The binder covers a mostly helical surface of its target, an ArsR family DNA-binding transcriptional regulator from Alphaproteobacteria. Stretches near both ends of the target chain form this surface, mixing leucines, valines and phenylalanines with polar and charged residues.

Target: MTTTSPNARALAALGHDARLSIFRLLVKAGDDGLRVSDIGEHLGLAPSTLAHHLSTLVDAGLVLQDKQGREVFNRVDFPAMRALVGFLTSECCAGVSVLRAEDAA

Starting minibinder, 73 residues: SSSDDDETSARVSLMKVFIKQPDVFRELMAAMGIDVSDEQFRKMLKQNAKFVKENAGDDDDDLEEIDAFLAAS

A model of the two together, with the target as the first chain:
Amino acid sequence: MTTTSPNARALAALGHDARLSIFRLLVKAGDDGLRVSDIGEHLGLAPSTLAHHLSTLVDAGLVLQDKQGREVFNRVDFPAMRALVGFLTSECCAGVSVLRAEDAA
Amino acid sequence: SSSDDDETSARVSLMKVFIKQPDVFRELMAAMGIDVSDEQFRKMLKQNAKFVKENAGDDDDDLEEIDAFLAAS
């Protein structure tokens, strides 16, 4: 296991145009996720390139893979995404509140 | 330590992507329930751009785009 922090790995995984596009697509798919072939068709990515990018996202803890028979479904680990977005907003945007009207009321 | 440098480099890489595609960043924040005003969002992008400029190498090709963004805002 590397000593790279979970935040550093997640940041690096999303700091690539293709991986960001994959991640966006999976966020839209929700808890159901998408098959590798669905992702490749939507984004026009070669299968070997897509497999490499998905592996990077999985290793970073941002994507979960679930085998359903012969197929592998890819879905976002939403708790991990929430932690990453919180990290990004805490340092540069300390005054931004995510709990404004809903909790204050 | 060297893990701090890795995190800074990774953050710079991601912030560059978000500066180039701010609508993607806003979509991801919205998916997480983070709602910010247009002015707060612009301030976030400007601070991200400043962070990139302060922590990227001087030979980084993206610095011209970052400078243009900062000058326009």
């Amino acid at each position: 296991m590397t000593t790279t922090s979970p935040n550093a790995r997640a940041l690096a995984a999303l700091g690539h145009d293709a991986r960001l596009s994959i991640f966006r697509l999976l966020v839209k798919a929700g808890d159901d996720g998408l098959r590798v072939s669905d992702i490749g068709e939507h984004l026009g990515l070669a299968p070997s390139t897509l497999a490499h990018h998905l592996s990077t996202l999985v290793d970073a803890g941002l994507v979960l893979q679930d085998k359903q028979g012969r197929e592998v479904f890819n879905r976002v680990d939403f708790p991990a995404m929430r932690a990453l977005v919180g990290f990004l907003t805490s340092e540069c945007c300390a005054g931004v509140s995510v709990l404004r009207a809903e909790d204050a009321a | 330590s060297s893990s701090d440098d890795d995190e800074t480099s990774a953050r710079v890489s991601l912030m560059k992507v978000f500066i180039k595609q701010p609508d993607v960043f806003r979509e991801l924040m919205a998916a997480m329930g983070i709602d910010v005003s247009d002015e707060q969002f612009r301030k976030m992008l400007k601070q991200n751009a400043k962070f990139v400029k302060e922590n990227a190498g001087d030979d980084d090709d993206d610095l011209e785009e970052i400078d243009a963004f900062l000058a326009a805002s």

All structures and outcomes here are computed rather than measured, so real binding may differ. Each design alters the parent, meaning the best design so far, and changes always refer to binder residues.

## Design 1: Moving charges

The starting binder has no reliable placement on the target, so its contacts are unknown. What does E7D+L14K+E27L, in helices 1 and 2, do?

It comes out behind in the prediction. The placement remains uncertain, leaving no contacts to explain the result.

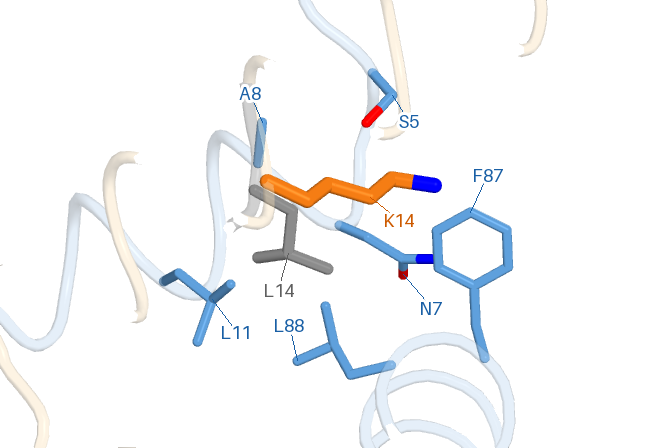
L14K near target L11, F87 and L88, with the old binder overlaid on the new pose, the old side chain gray, the new one orange and target residues blue. Only one of the repeated predictions is pictured each time, with dashes for its possible hydrogen bonds; the description keeps to bonds found in a majority of the models.

## Design 2: Trimming a methionine

M32, in helix 2 of the starting binder, likewise has no dependable contacts. How does M32A fare?

This design comes out ahead in the prediction and becomes the parent. The binder now has a defined position, with A32 against target M81, R82 and V85. A small methyl group probably lets the helices approach closely.

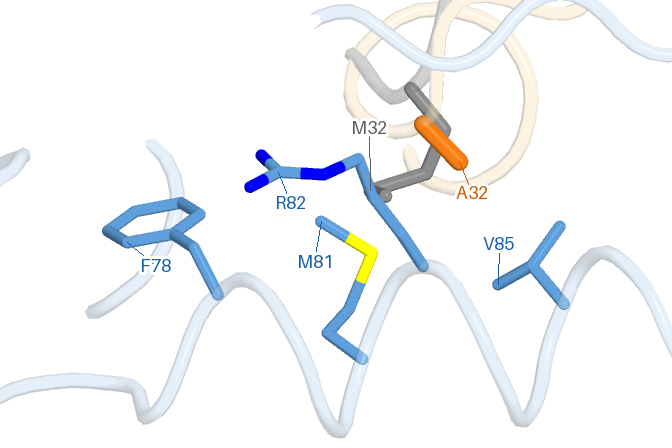
M32A beside target M81, R82 and V85.

## Design 3: Larger side chains

Binder D6 grazes target A8, V24 rests on target L20 and R24, and A31 brushes target V27 and M81. What comes of enlarging them with D6W+V24F+A31V?

The prediction puts it behind the parent. W6 finds no steady partner, F24 keeps the same neighbors, and V31 meets target F78 and M81. Binder E27 loses its salt bridge to target R24, and binder L28 leaves target F23, suggesting that the bulk disturbs helix 2.

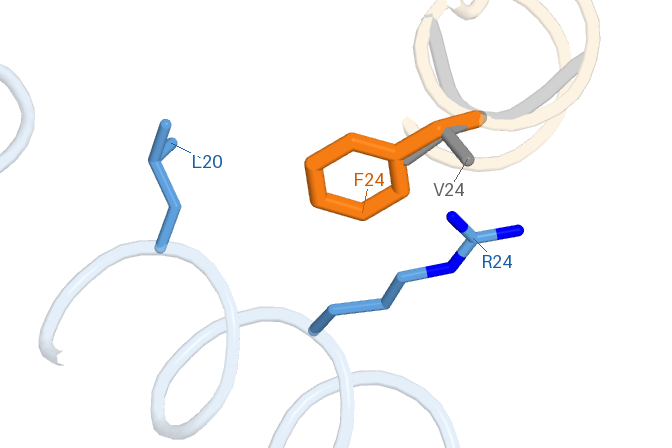
V24F beside target L20 and R24, with the old binder overlaid on the new pose.

## Design 4: Two alanines and a ring

Binder A10 touches target L11 and A12, F18 touches target L20, and A32 touches target M81, R82 and V85. Where does A10L+F18D+A32V land?

It lands far behind in the prediction, without a reliable placement. Crowding at either alanine site or a charge beside target L20 could be responsible.

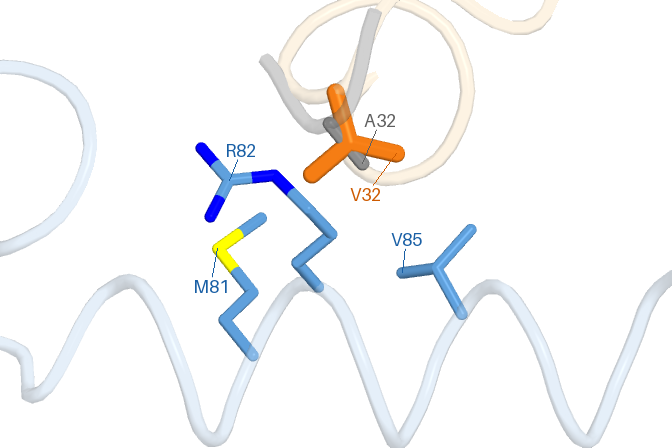
A32V beside target M81, R82 and V85.

## Design 5: Helices 2 and 3

Binder M29 lies on target V85 and T89, A32 on target M81, R82 and V85, and Q47 on target C93. What about M29L+A32Q+Q47Y?

The design comes out behind, and its predicted position is uncertain. No change is isolated, but methionine, valine and glutamine at binder position 32 all accompany uncertain placement, which suggests limited room.

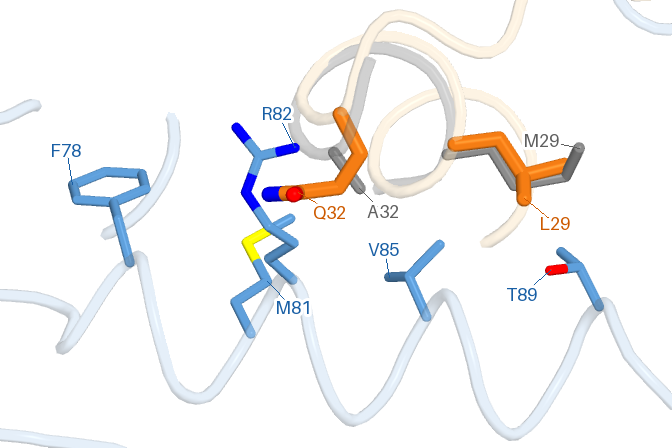
A32Q+M29L near target M81, R82, V85 and T89.

## Design 6: Trimming a leucine

Binder L28, in helix 2, sits against target F23 and V27. What happens with L28A?

This change alone puts the design far behind in the prediction. The binder no longer settles reliably, probably because alanine cannot reach the hydrophobic patch that leucine covers.

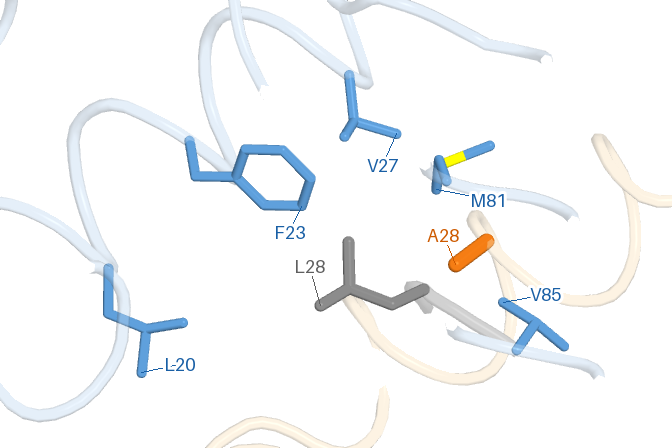
L28A near target F23 and V27.

## Design 7: Amide to thioether

In helix 3, binder Q47 touches target C93. Does Q47M make a difference?

The two come out about level in the prediction, so the parent stays. M47 touches target C92 instead, apparently an even trade.

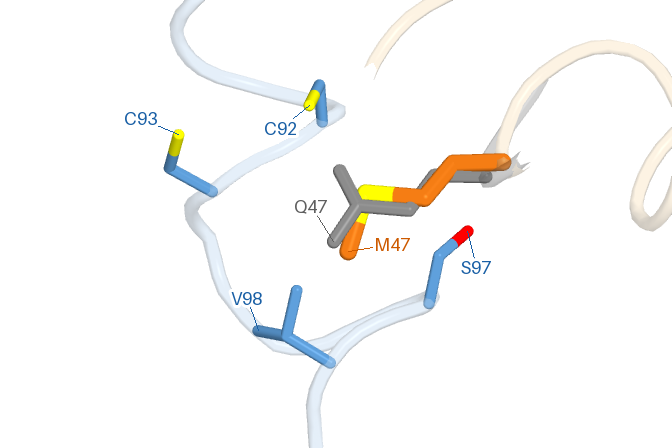
Q47M near target C92 and C93.

## Design 8: An extra carbon

Binder V17, in helix 1, rests on target G15. How does V17L compare?

It moves ahead in the prediction and is carried forward. L17 spans target G15, H16, D17 and L20, although binder L14 loses target L11. Leucine's longer reach likely covers this loop and the adjoining helix more fully.

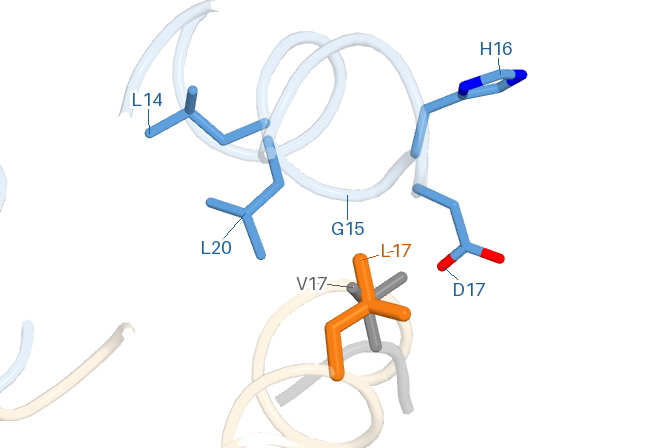
V17L beside target G15, H16, D17 and L20.

## Design 9: Size and polarity

Binder V24 contacts target L20 and R24, M44 contacts target T89, and N48 just reaches target C92. What follows from V24A+M44L+N48H?

The combination comes out ahead in the prediction and is the new parent. A24 keeps target R24, L44 touches target T89 and C93, and H48 lies against target C92 while hydrogen bonding to the backbone of target L88. Binder F25 also gains target L88, though E27 loses a salt bridge to target K28. Closer engagement of helix 3 may explain the gain, but the credit cannot be divided.

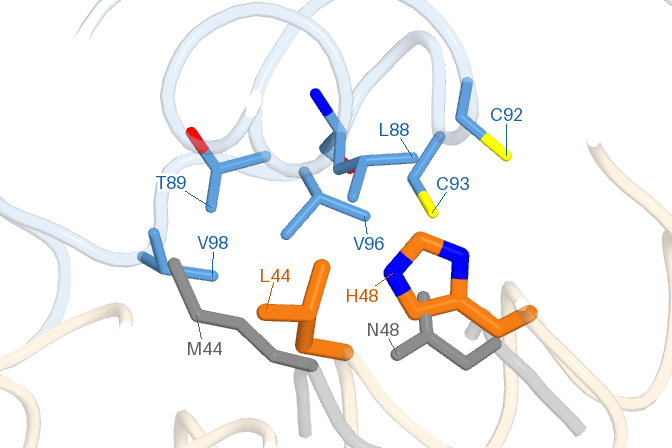
M44L+N48H near target L88, T89, C92 and C93.

## Design 10: Three scattered sites

Binder S2 has no steady partner, L17 covers target G15, H16, D17 and L20, and H48 engages target L88 and C92. How does S2N+L17G+H48R do?

It falls far behind in the prediction. N2 stays free and R48 preserves histidine's contacts, but G17 only skims target L20. Losing the leucine side chain is the likeliest cause.

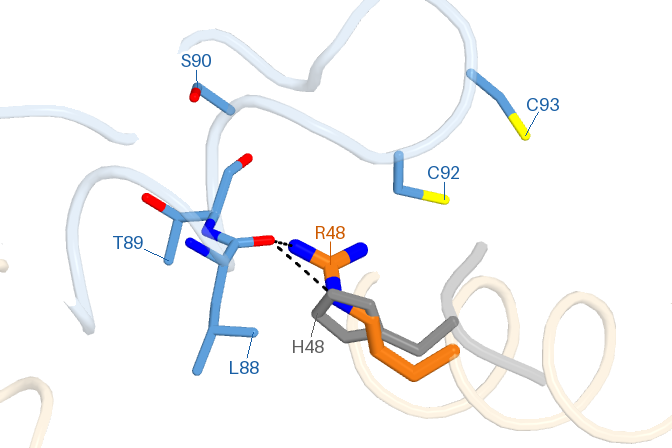
H48R beside target L88 and C92.

## Design 11: Reversing a charge

Binder A10 meets target A8, L11 and A12, R11 meets target L11 and F87, and F25 meets target L88. What does A10L+R11E+F25V bring?

The prediction places it far behind, with the binder shifted. L10 now touches target N7, A8, L11 and F87, E11 sits near the like-charged target E91, and V25 has no steady contact. Crowding, repulsion and lost aromatic packing may all contribute.

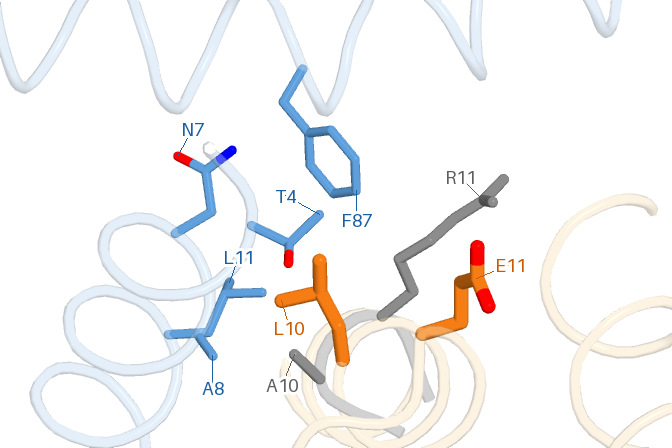
A10L+R11E near target N7, A8, L11 and F87, with the old binder overlaid on the new pose.

## Design 12: Helices 1 and 3

Binder E7 hydrogen bonds to target S5 and touches target A8. Binder L44 and Q47 both contact target C93, with L44 also on target T89. Where does E7S+L44F+Q47I stand?

It comes out behind in the prediction. S7 only grazes the target, F44 reaches target C93, V96 and V98, and I47 keeps target C93. The lost hydrogen bond or the ring's bulk could account for this.

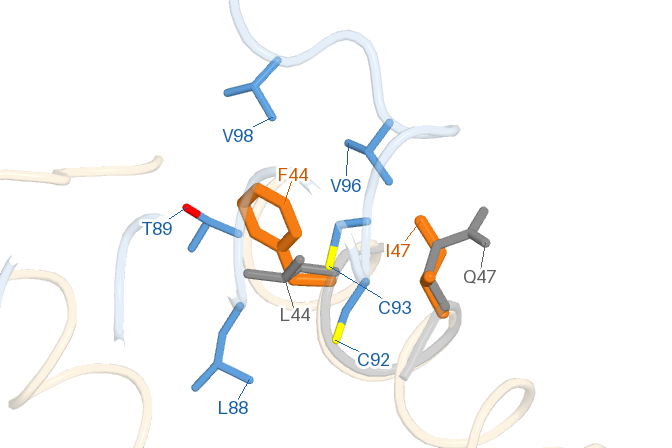
L44F+Q47I near target T89, C93, V96 and V98.

## Design 13: Leucine to aspartate

Binder L14 lies against target L11, L14 and G15. What is the effect of L14D?

The design ends up far behind in the prediction. D14 hydrogen bonds to target S5 and N7, but the binder shifts and its A10 and R11 lose target L11. New polar bonds apparently cannot replace this hydrophobic contact.

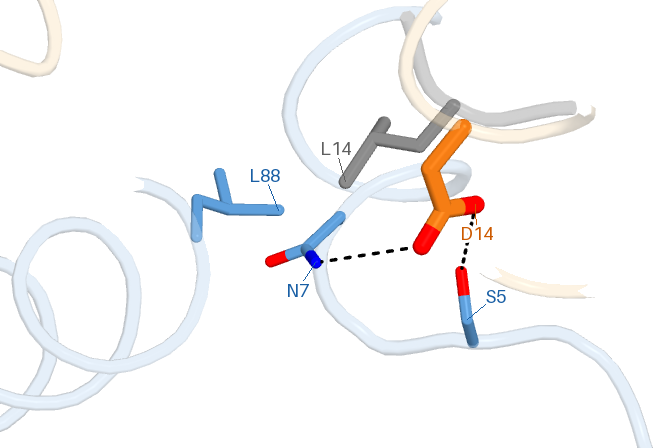
L14D near target S5 and N7, with the old binder overlaid on the new pose.

## Design 14: Aromatic to aliphatic

Binder F18 leans on target L20. Does F18L matter?

The prediction has it roughly level, and the parent is retained. L18 still touches target L20, so the ring seems dispensable. Elsewhere, binder E27 regains its salt bridge to target K28 while helix 3 loses some packing.

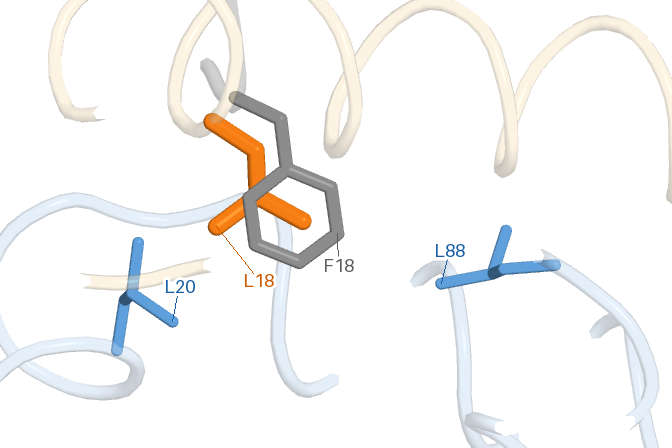
F18L near target L20 and L88.

## Design 15: Rings and an amide

Binder A10 sits on target A8, L11 and A12, A24 on target R24, and M29 on target V85 and T89. How does A10F+A24W+M29N turn out?

It comes out far behind in the prediction. Both rings touch the target and N29 hydrogen bonds to target T89, but the binder shifts, pulling its L14 and L17 off target G15. The rings may wedge the surfaces apart.

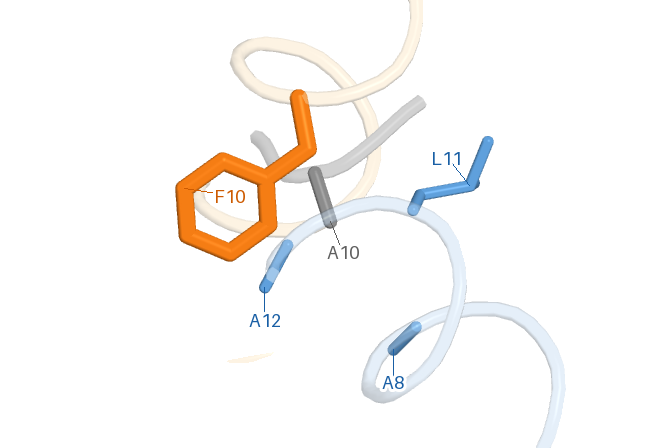
A10F beside target A8, L11 and A12.

## Design 16: Near the amino terminus

Binder S3, in a loop, has no steady contact, while A10 touches target A8, L11 and A12, and R11 touches target L11 and F87. What of S3L+A10G+R11L?

Ahead in the prediction, this design becomes the parent. Binder L3 and L11 both meet target F87, and the latter also touches target L11. G10 only brushes the surface, and binder L14 trades target L11 for L88. Greater hydrophobic cover around target F87 is a plausible reason, though no change is tested alone.

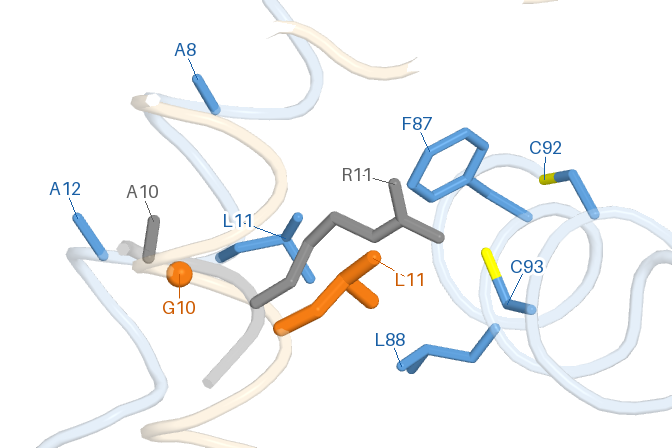
R11L+A10G near target L11, A12 and F87.

## Design 17: Glutamates and an isomer

Binder D23 grazes target R24, A30 has no steady partner, and L44 rests on target T89. What does D23E+A30E+L44I do?

It comes out about even in the prediction and is not kept. Neither glutamate adds a contact, and I44 moves to target L99, seemingly with little consequence.

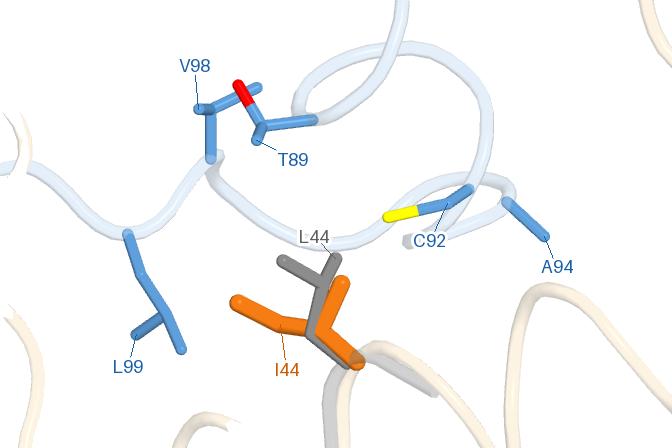
L44I near target T89 and L99.

## What this target wants

Design 16 is the best overall, far ahead of the start in the prediction and with a confidently modelled interface. It carries S3L+A10G+R11L+V17L+V24A+M32A+M44L+N48H.

Final sequence: SSLDDDETSGLVSLMKLFIKQPDAFRELMAAAGIDVSDEQFRKLLKQHAKFVKENAGDDDDDLEEIDAFLAAS

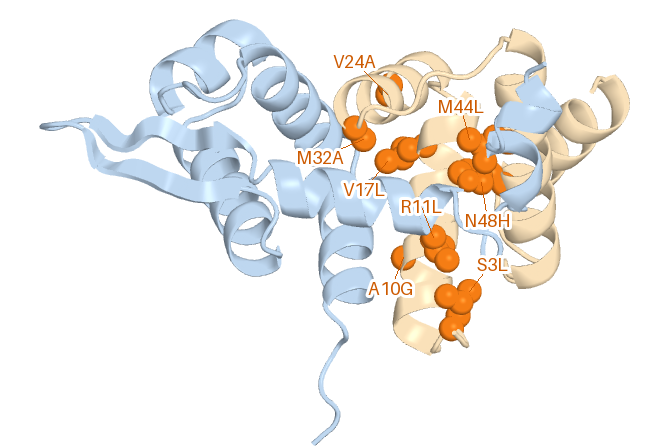
The final complex, with the target pale blue, the binder pale orange and side chains that differ from the start as orange spheres.

The predictions favor hydrophobic side chains interspersed with small ones. Single changes give the clearest evidence: leucine at binder position 14 against target L14, G15 and L88, leucine at 17 across target G15, H16, D17 and L20, leucine at 28 on target F23 and V27, and alanine at 32 against target M81, R82 and V85.

Combined changes give weaker support for binder leucines at 3 and 11 around target F87, small residues at 10 and 24, F25 on target L88, and M29 and L44 on target T89. Polar contacts complete the modelled interface, linking binder E7 to target S5, binder E27 to target R24, and binder H48 to the backbone of target L88. The binder tolerates leucine at 18, isoleucine at 44 and methionine at 47.

The predictions argue against aspartate at binder position 14 and against shortening the leucine at 28. With less certainty, they also disfavor glycine at 17, bulk at 10, 24 or 32, and a negative charge at 11 near target E91.